Mutating a nanobody against a Xanthomonadaceae monooxygenase

The target was an antibiotic biosynthesis monooxygenase from Xanthomonadaceae, or possibly one domain of it: MYGLIGSFKAAAEQREALLAILLENVSGMPGCLAYVVAEDPDDPDGIWITEVWDSADSHKASLAIPTVKDAIARAMPLIAGFGQRTETRPVGGLGLQAGA

The starting nanobody, numbered sequentially rather than by an antibody scheme, was: QVQLQESGGGLVQPGGSLRLSCAASGFSSNVLYASWVRQAPGEGREWVSSIDVDDGTTFYAKSVKGRFTIARDNVKNTLYLLMDSLKSDDTAVYYCAKLSQDKNGLKLSWGQGTQVTVSS

Predicted starting complex, target first:
């Protein structure tokens, strides 16, 4: 399994709009086992995304999906900056098999 | 440090055309997306167009589709926006932007902007 934990900041007053775009494609991503989008409770512009994929190749393939590419393009002007990016090797957990 | 420099803005009449350019002194193979974004006075930023640097796929906002063309010259590392059939609503500062990735993570870089004014 292949995991990603990342943070970034929305442009001022754009967090709600950016969250809506990030949630458009939560289904129909082959190999995605978990995709959780969260607000940062300590930063009004902060967003965290936690992802688990069956493989790094499935994650890379998702970036080629036309609806995902369109979402990335529309999200760019709403992002003020990127924070942490941490790759993980998930070994299990609750809810990881429900993505099919 | 990545430097993005837009040029080609100016004053045009409705129905006119412009070509914007974005030269990058530090364009590299780690760029994922290159984009044009505009901001009119008193408005938020509005996405205009993007190109996926890896496969060349292009995307356009509904308001500009069919009128604007995004293109990239891989030899000169230059991003273009060809704007045809310009309207007064296209008046804005146009920014070049890129999304890149290295070992330290994702990075979003912006240019200084070039003014486009469409008026009679």

All structures and all changes in binding described here were computed, and none was checked by experiment.

The first candidate carried D55→K in the nanobody's CDR2 loop and was predicted to bind more weakly than the starting design, which remained the baseline. D55 had formed a salt bridge with the target's K69. With lysine in its place, the nanobody could not be placed reliably on the target, plausibly because an attractive pair had become two neighboring positive charges.

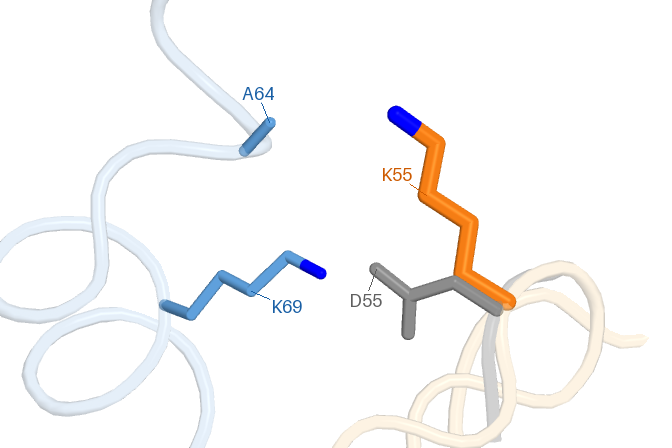
D55→K is shown near target A64 and K69, with the old side chain gray, the new one orange and the target's residues blue. Dashes in these pictures mark polar contacts in a single prediction; the description keeps to bonds found in a majority of the models.

D52→E, in the same loop, left predicted affinity about where it was, and was not kept. Like aspartate, the longer glutamate lay against target K69 and formed a salt bridge with it. The binder's S35 lost contact with target M76 at no evident cost.

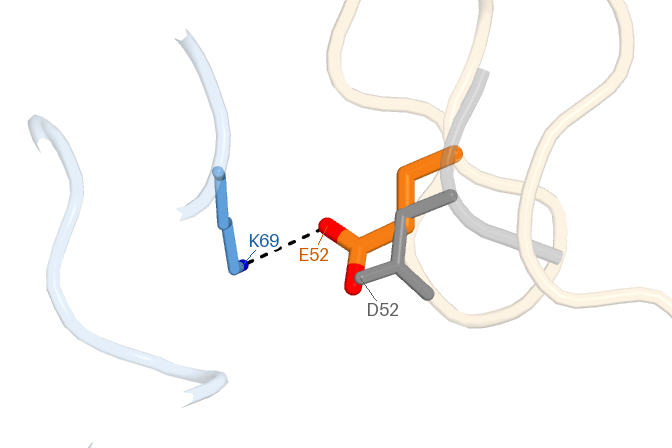
D52→E is shown beside target K69.

With Q101→L in CDR3, computed binding was also essentially unchanged. Glutamine and leucine each only grazed target R85, so the more hydrophobic side chain apparently found little surface to cover.

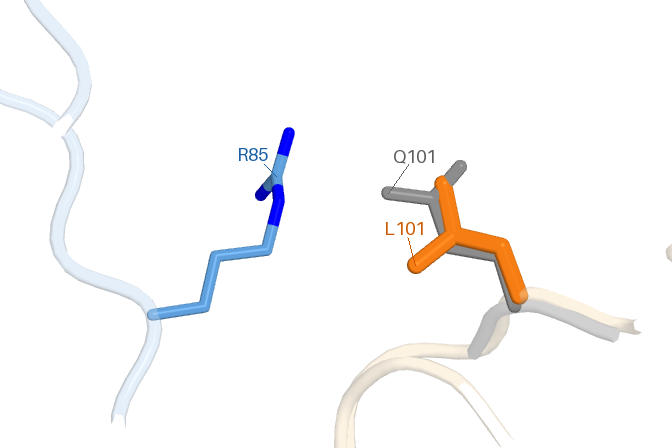
Q101→L appears with target R85.

Y33→R, in CDR1, scored below the baseline. The tyrosine had rested on I72 and M76, hydrophobic residues on a helical stretch of the target, and the arginine version had no dependable binding geometry. Burying a charge against such a patch is usually costly, and the target's nearby K69 may have added repulsion.

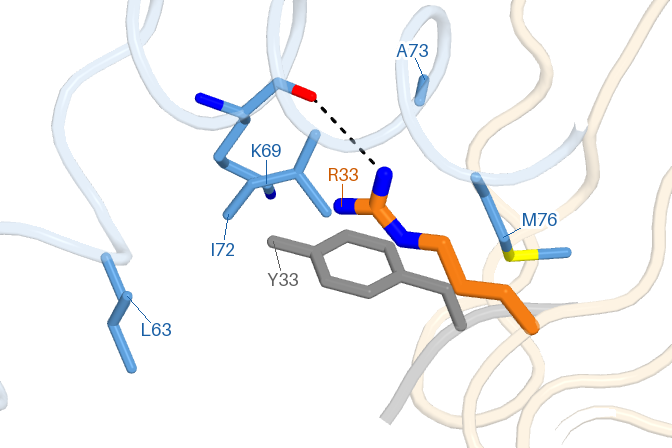
Y33→R is drawn among target L63, K69, I72, A73 and M76.

Y33→L, at the same position, was predicted to bind far more tightly and became the baseline. Leucine kept the contacts with target I72 and M76 and also reached A73. A compact, branched hydrocarbon probably fitted this helical surface more closely than the long tyrosine with its polar tip, without the charge that arginine had brought.

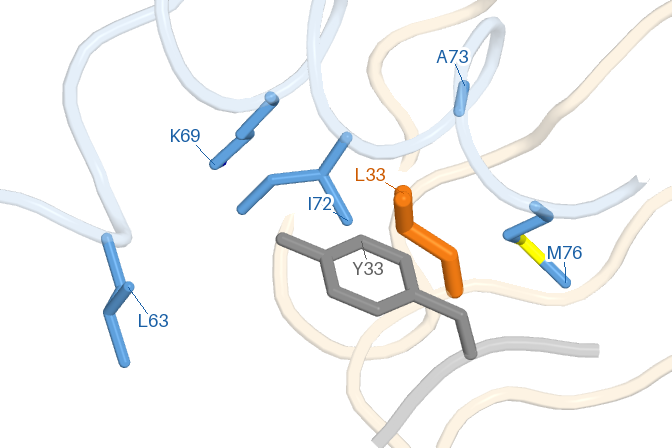
Y33→L is drawn among target L63, K69, I72, A73 and M76.

G105→F in CDR3 scored about level with the new baseline and was set aside. The phenylalanine lay against R85 on a target strand, which the glycine had hardly reached, but that added contact alone made no clear difference.

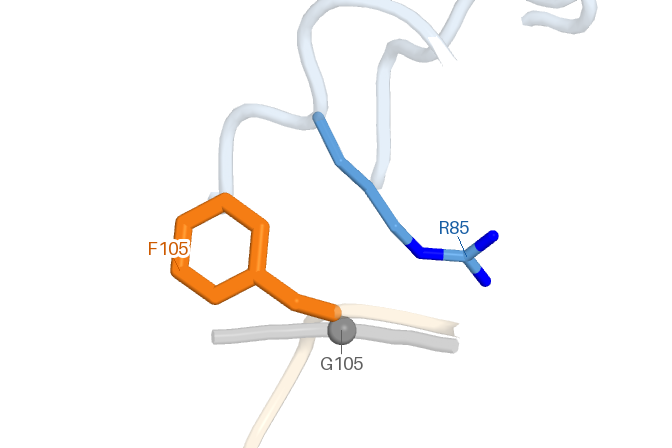
G105→F is shown next to target R85.

The pair Q101→L + K107→S left computed binding much the same. The binder's Q101 now brushed target L63, while leucine there made no lasting contact. Position 107 stayed at the fringe of target F82 as either lysine or serine. Neither mutation was retained.

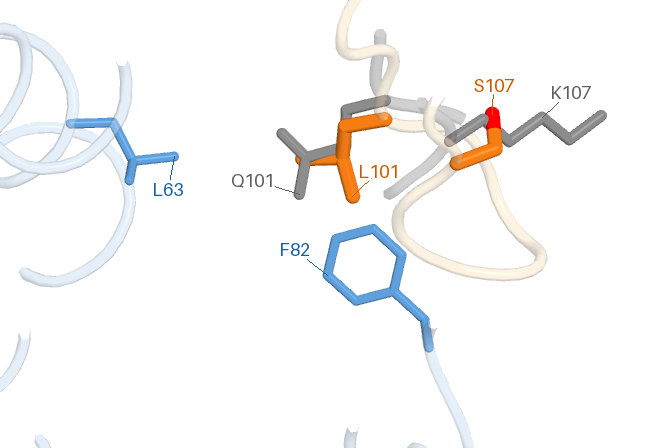
Q101→L + K107→S appear with target L63 and F82.

Predicted affinity fell with F59→R in CDR2. The arginine preserved the phenylalanine's contacts with target K69 and D70 and added a salt bridge to D70, while the binder's D54 gained one to K69. However, binder L108 came away from target M76. Exposed salt bridges often yield little because water competes for the charges, and these may not have made up for the lost ring and hydrophobic contact.

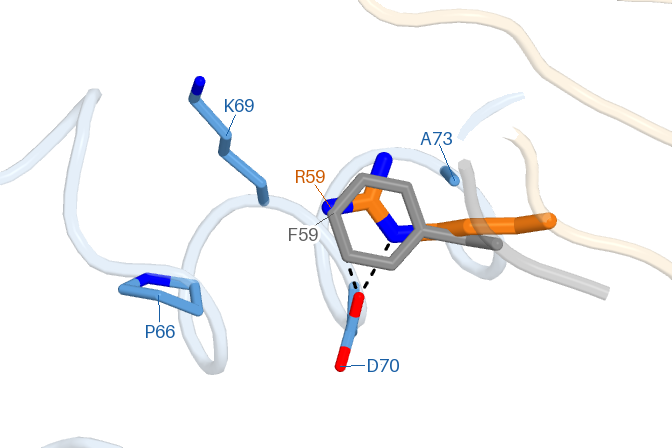
F59→R is shown with target P66, K69, D70 and A73.

V53→W + N104→G scored about the same as the baseline, which stayed in place. Position 53 did not engage the target consistently with either side chain, and position 104 only skimmed target R85 before and after. Elsewhere, binder L108 gained contact with target F82 as binder L33 lost target M76, shifts that may have offset each other.

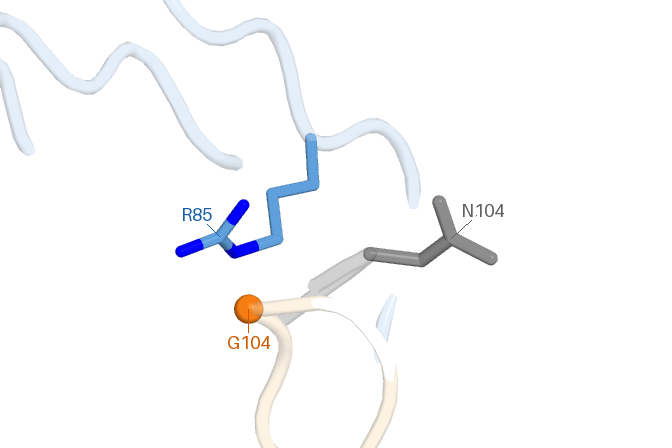
N104→G is shown near target R85, with the old binder laid onto the new pose.

Computed binding went down sharply with S35→I + K103→W, and no trustworthy arrangement of the complex emerged. The binder's small S35 had sat against target M76, whereas K103 had only a glancing contact with target R85. Crowding by the bulkier isoleucine was a reasonable suspect, but the two mutations were not tested separately.

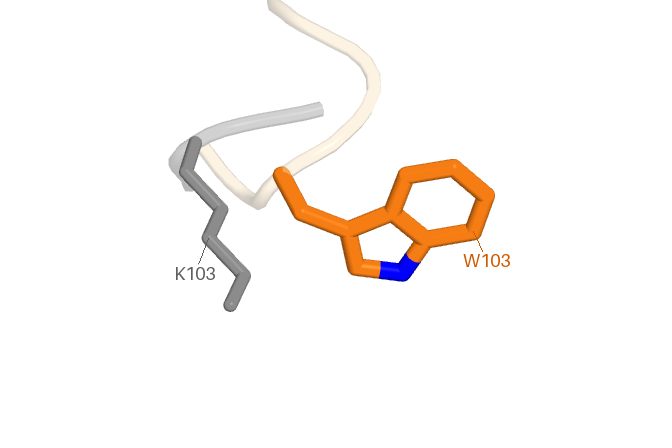
K103→W is shown with the variant laid onto the earlier pose and no target residue close enough to draw.

D52→N + A97→P + N104→R was predicted to bind far more weakly, again without a reliable pose. Asparagine removed the charge that had paired with target K69. Proline could have distorted the base of CDR3, where A97 had lightly touched target M76, and arginine put a positive charge near target R85. Any of these might have contributed.

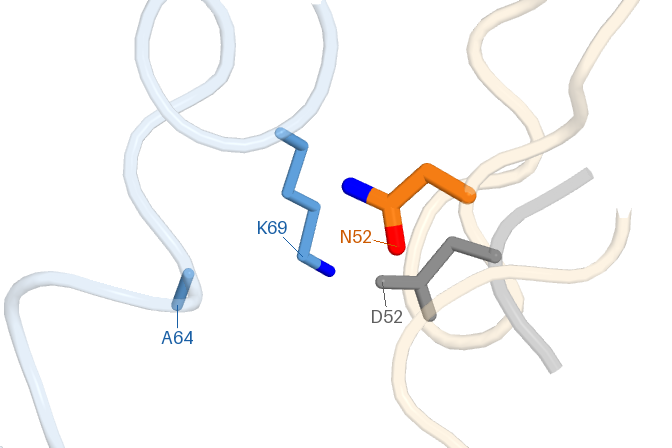
D52→N appears with target A64 and K69.

With L99→M + N104→P + G105→F, predicted affinity rose, and all three mutations joined the baseline. M99 kept the leucine's contact with target M76 but exchanged F82 for I72. Positions 104 and 105, previously just within reach of target R85, now settled onto the target's strands, P104 against L4 and E87, and F105 against L4, R85 and T86. The binder also gained a backbone hydrogen bond from L106 to target R85 and a contact from R45 to target P77.

In exchange, binder L33 lost target M76, and target K69 lost both its contact with binder F59 and its salt bridge with binder D55. Since G105→F alone had changed little, proline may have shaped the loop so that the ring could lie along the strands, although this candidate could not apportion the credit.

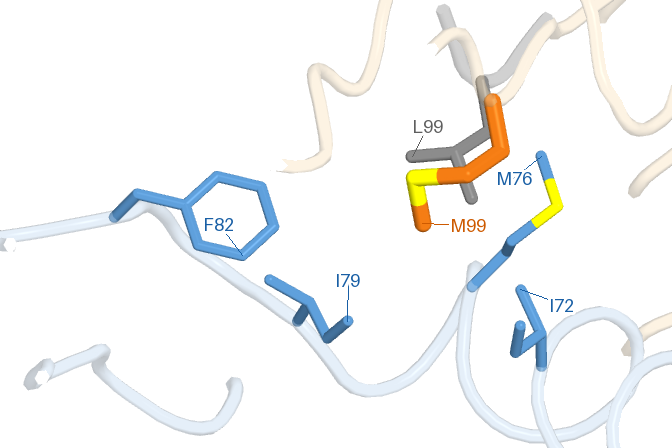
L99→M is drawn with target I72, M76, I79 and F82.

V53→W + K103→G scored above that baseline, and both mutations were carried forward. Neither position made a persistent contact with the target before or after, so the contacts did not explain the gain. An indirect effect on loop shape was possible.

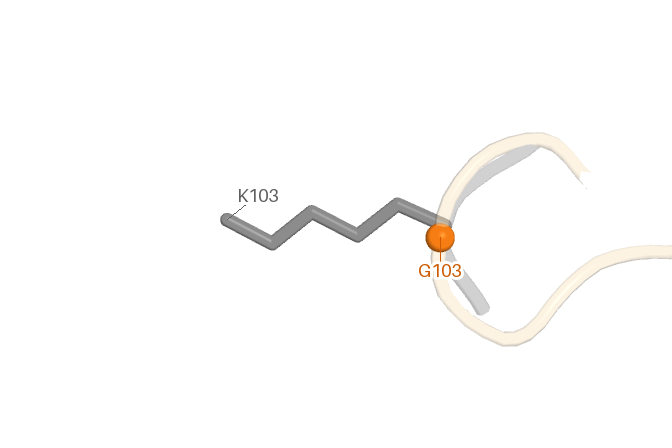
K103→G is shown with no target residue near enough to draw.

The reversion M99→L lowered predicted affinity. Leucine held on to target M76 but not I72. Binder L33 and D52 stopped packing against target K69, and binder F105 lost target L4, although binder D55 regained its salt bridge and binder L106 met target F82. This single mutation showed that methionine mattered in this setting, perhaps because its flexible, unbranched chain could span target I72 and M76.

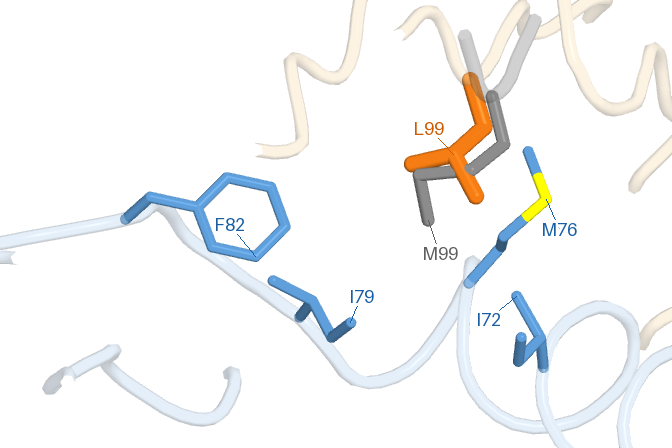
M99→L is drawn with target I72, M76, I79 and F82.

K98→I made no appreciable difference to computed binding and was not adopted. Although next to M99 in the binder's sequence, this position had only marginal contact with target M76, whether charged or hydrophobic.

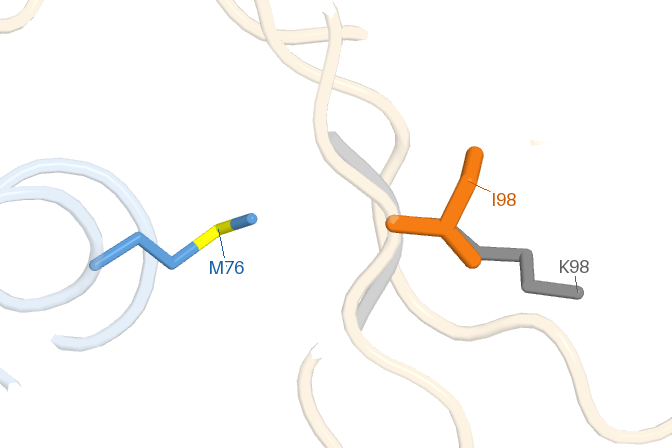
K98→I appears beside target M76.

D52→E + P104→Y + F105→E scored far below the baseline, and its position on the target was uncertain. D52→E had been tolerated in the starting design, which pointed toward the CDR3 pair. Tyrosine lacked the backbone constraint of proline, and glutamate put a charge where a ring had covered target L4, R85 and T86, not far from the target's acidic E87.

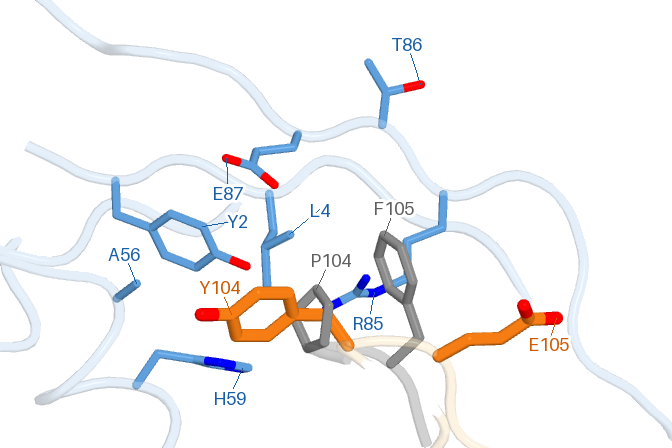
P104→Y + F105→E are shown with target residues including Y2, L4, R85, T86 and E87.

Predicted affinity dropped steeply with M99→L + P104→N + F105→R. L99 traded target I72 for F82, N104 merely brushed target R85, and R105 had no stable partner. Some older contacts returned, including the salt bridge from binder D55 to target K69, but they apparently could not replace the packing on the strands. The loss was larger than with M99→L alone, suggesting that position 104, 105 or both also mattered.

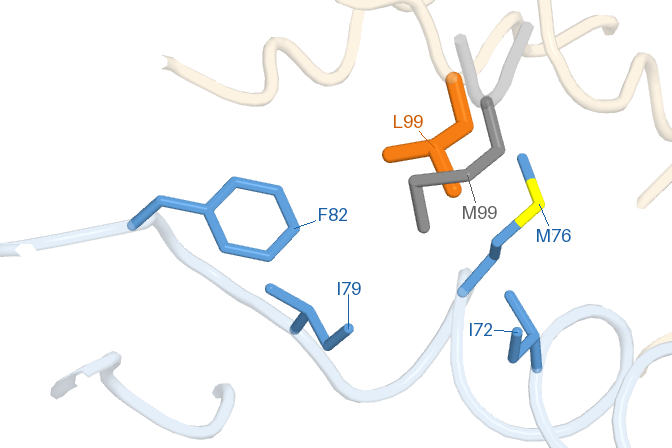
M99→L is shown among target I72, M76, I79 and F82.

D52→E + P104→L was predicted to bind much more weakly. E52 maintained the packing and salt bridge with target K69, while L104 touched target E87 but no longer L4. Given the earlier neutral result for D52→E, losing proline was the likelier cause, though it was not isolated. Leucine is hydrophobic too, so the shape and rigidity of proline may have been what counted.

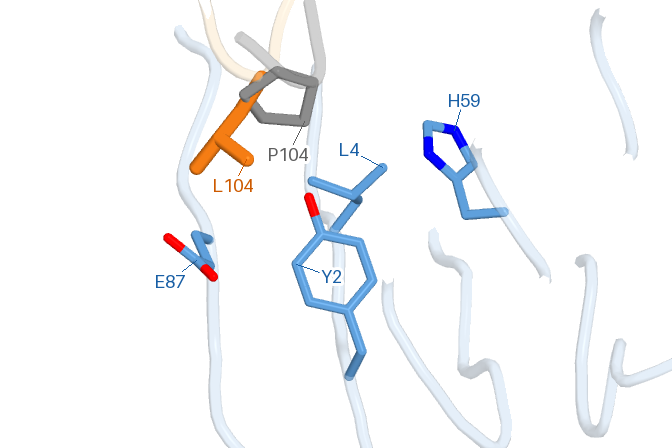
P104→L appears with target Y2, L4, H59 and E87.

Computed binding went far down with D52→K + A97→W + L106→E, which yielded no credible pose. Lysine reversed the charge facing target K69, and tryptophan added bulk where alanine had just reached target M76. Glutamate placed a charge near the target's hydrophobic residues, at the position whose backbone had bonded to target R85. Their individual effects could not be separated.

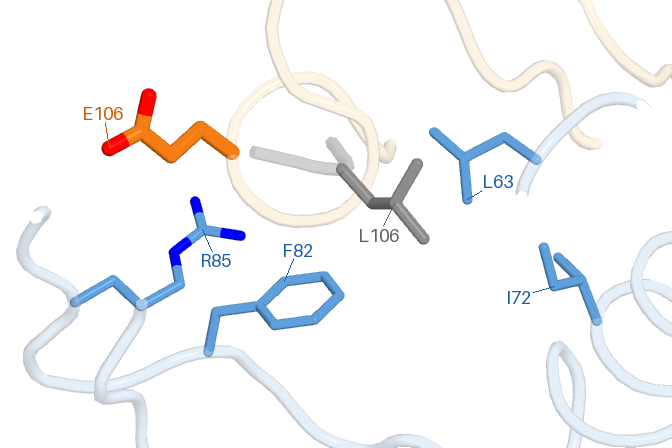
L106→E is shown near target L63, I72, F82 and R85, with the variant laid onto the earlier pose.

The best design overall carried Y33→L + V53→W + L99→M + K103→G + N104→P + G105→F. It was predicted to bind far more tightly than the starting nanobody, and its interface was modelled with confidence.

Its sequence was: QVQLQESGGGLVQPGGSLRLSCAASGFSSNVLLASWVRQAPGEGREWVSSIDWDDGTTFYAKSVKGRFTIARDNVKNTLYLLMDSLKSDDTAVYYCAKMSQDGPFLKLSWGQGTQVTVSS

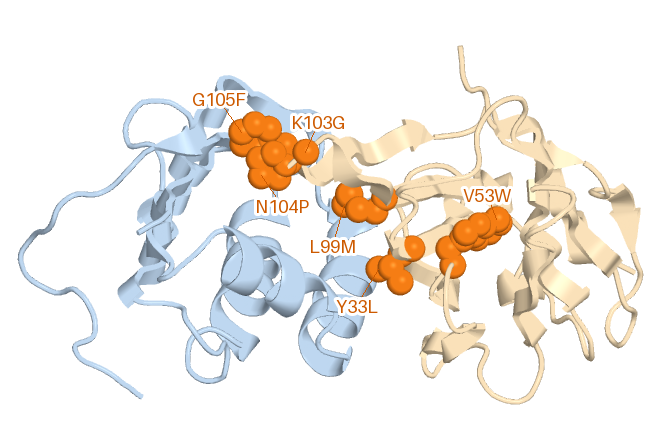
The final complex is shown with the target pale blue, the binder pale orange and the side chains that differ from the start as orange spheres.

Taken together, the predictions favored a close, mostly hydrophobic fit to the target's helical surface around I72, A73, M76 and P77. Leucine at binder position 33 and methionine at 99 had the clearest support, each from a single mutation. The binder's small S35, its L108 and its framework residues V37, R45, W47 and W110 completed that face, though none was varied alone. On the target's strands, the predictions favored proline at binder position 104 together with phenylalanine at 105, covering target L4 and R85 to E87 beside a backbone hydrogen bond from binder L106. Opposite target K69, they favored an acidic residue at binder position 52. The binder's W53 and G103 helped as a pair, for reasons the contacts left open.

The predictions argued against positive charge at binder positions 33, 55 and 59, even when it created a salt bridge. Less directly, from combined mutations, they disfavored losing the acid at 52 or the proline at 104, adding bulk at 35, placing proline or tryptophan at 97, and putting a charge at 105 or 106. Making peripheral positions such as 98 and 101 more hydrophobic brought no predicted benefit.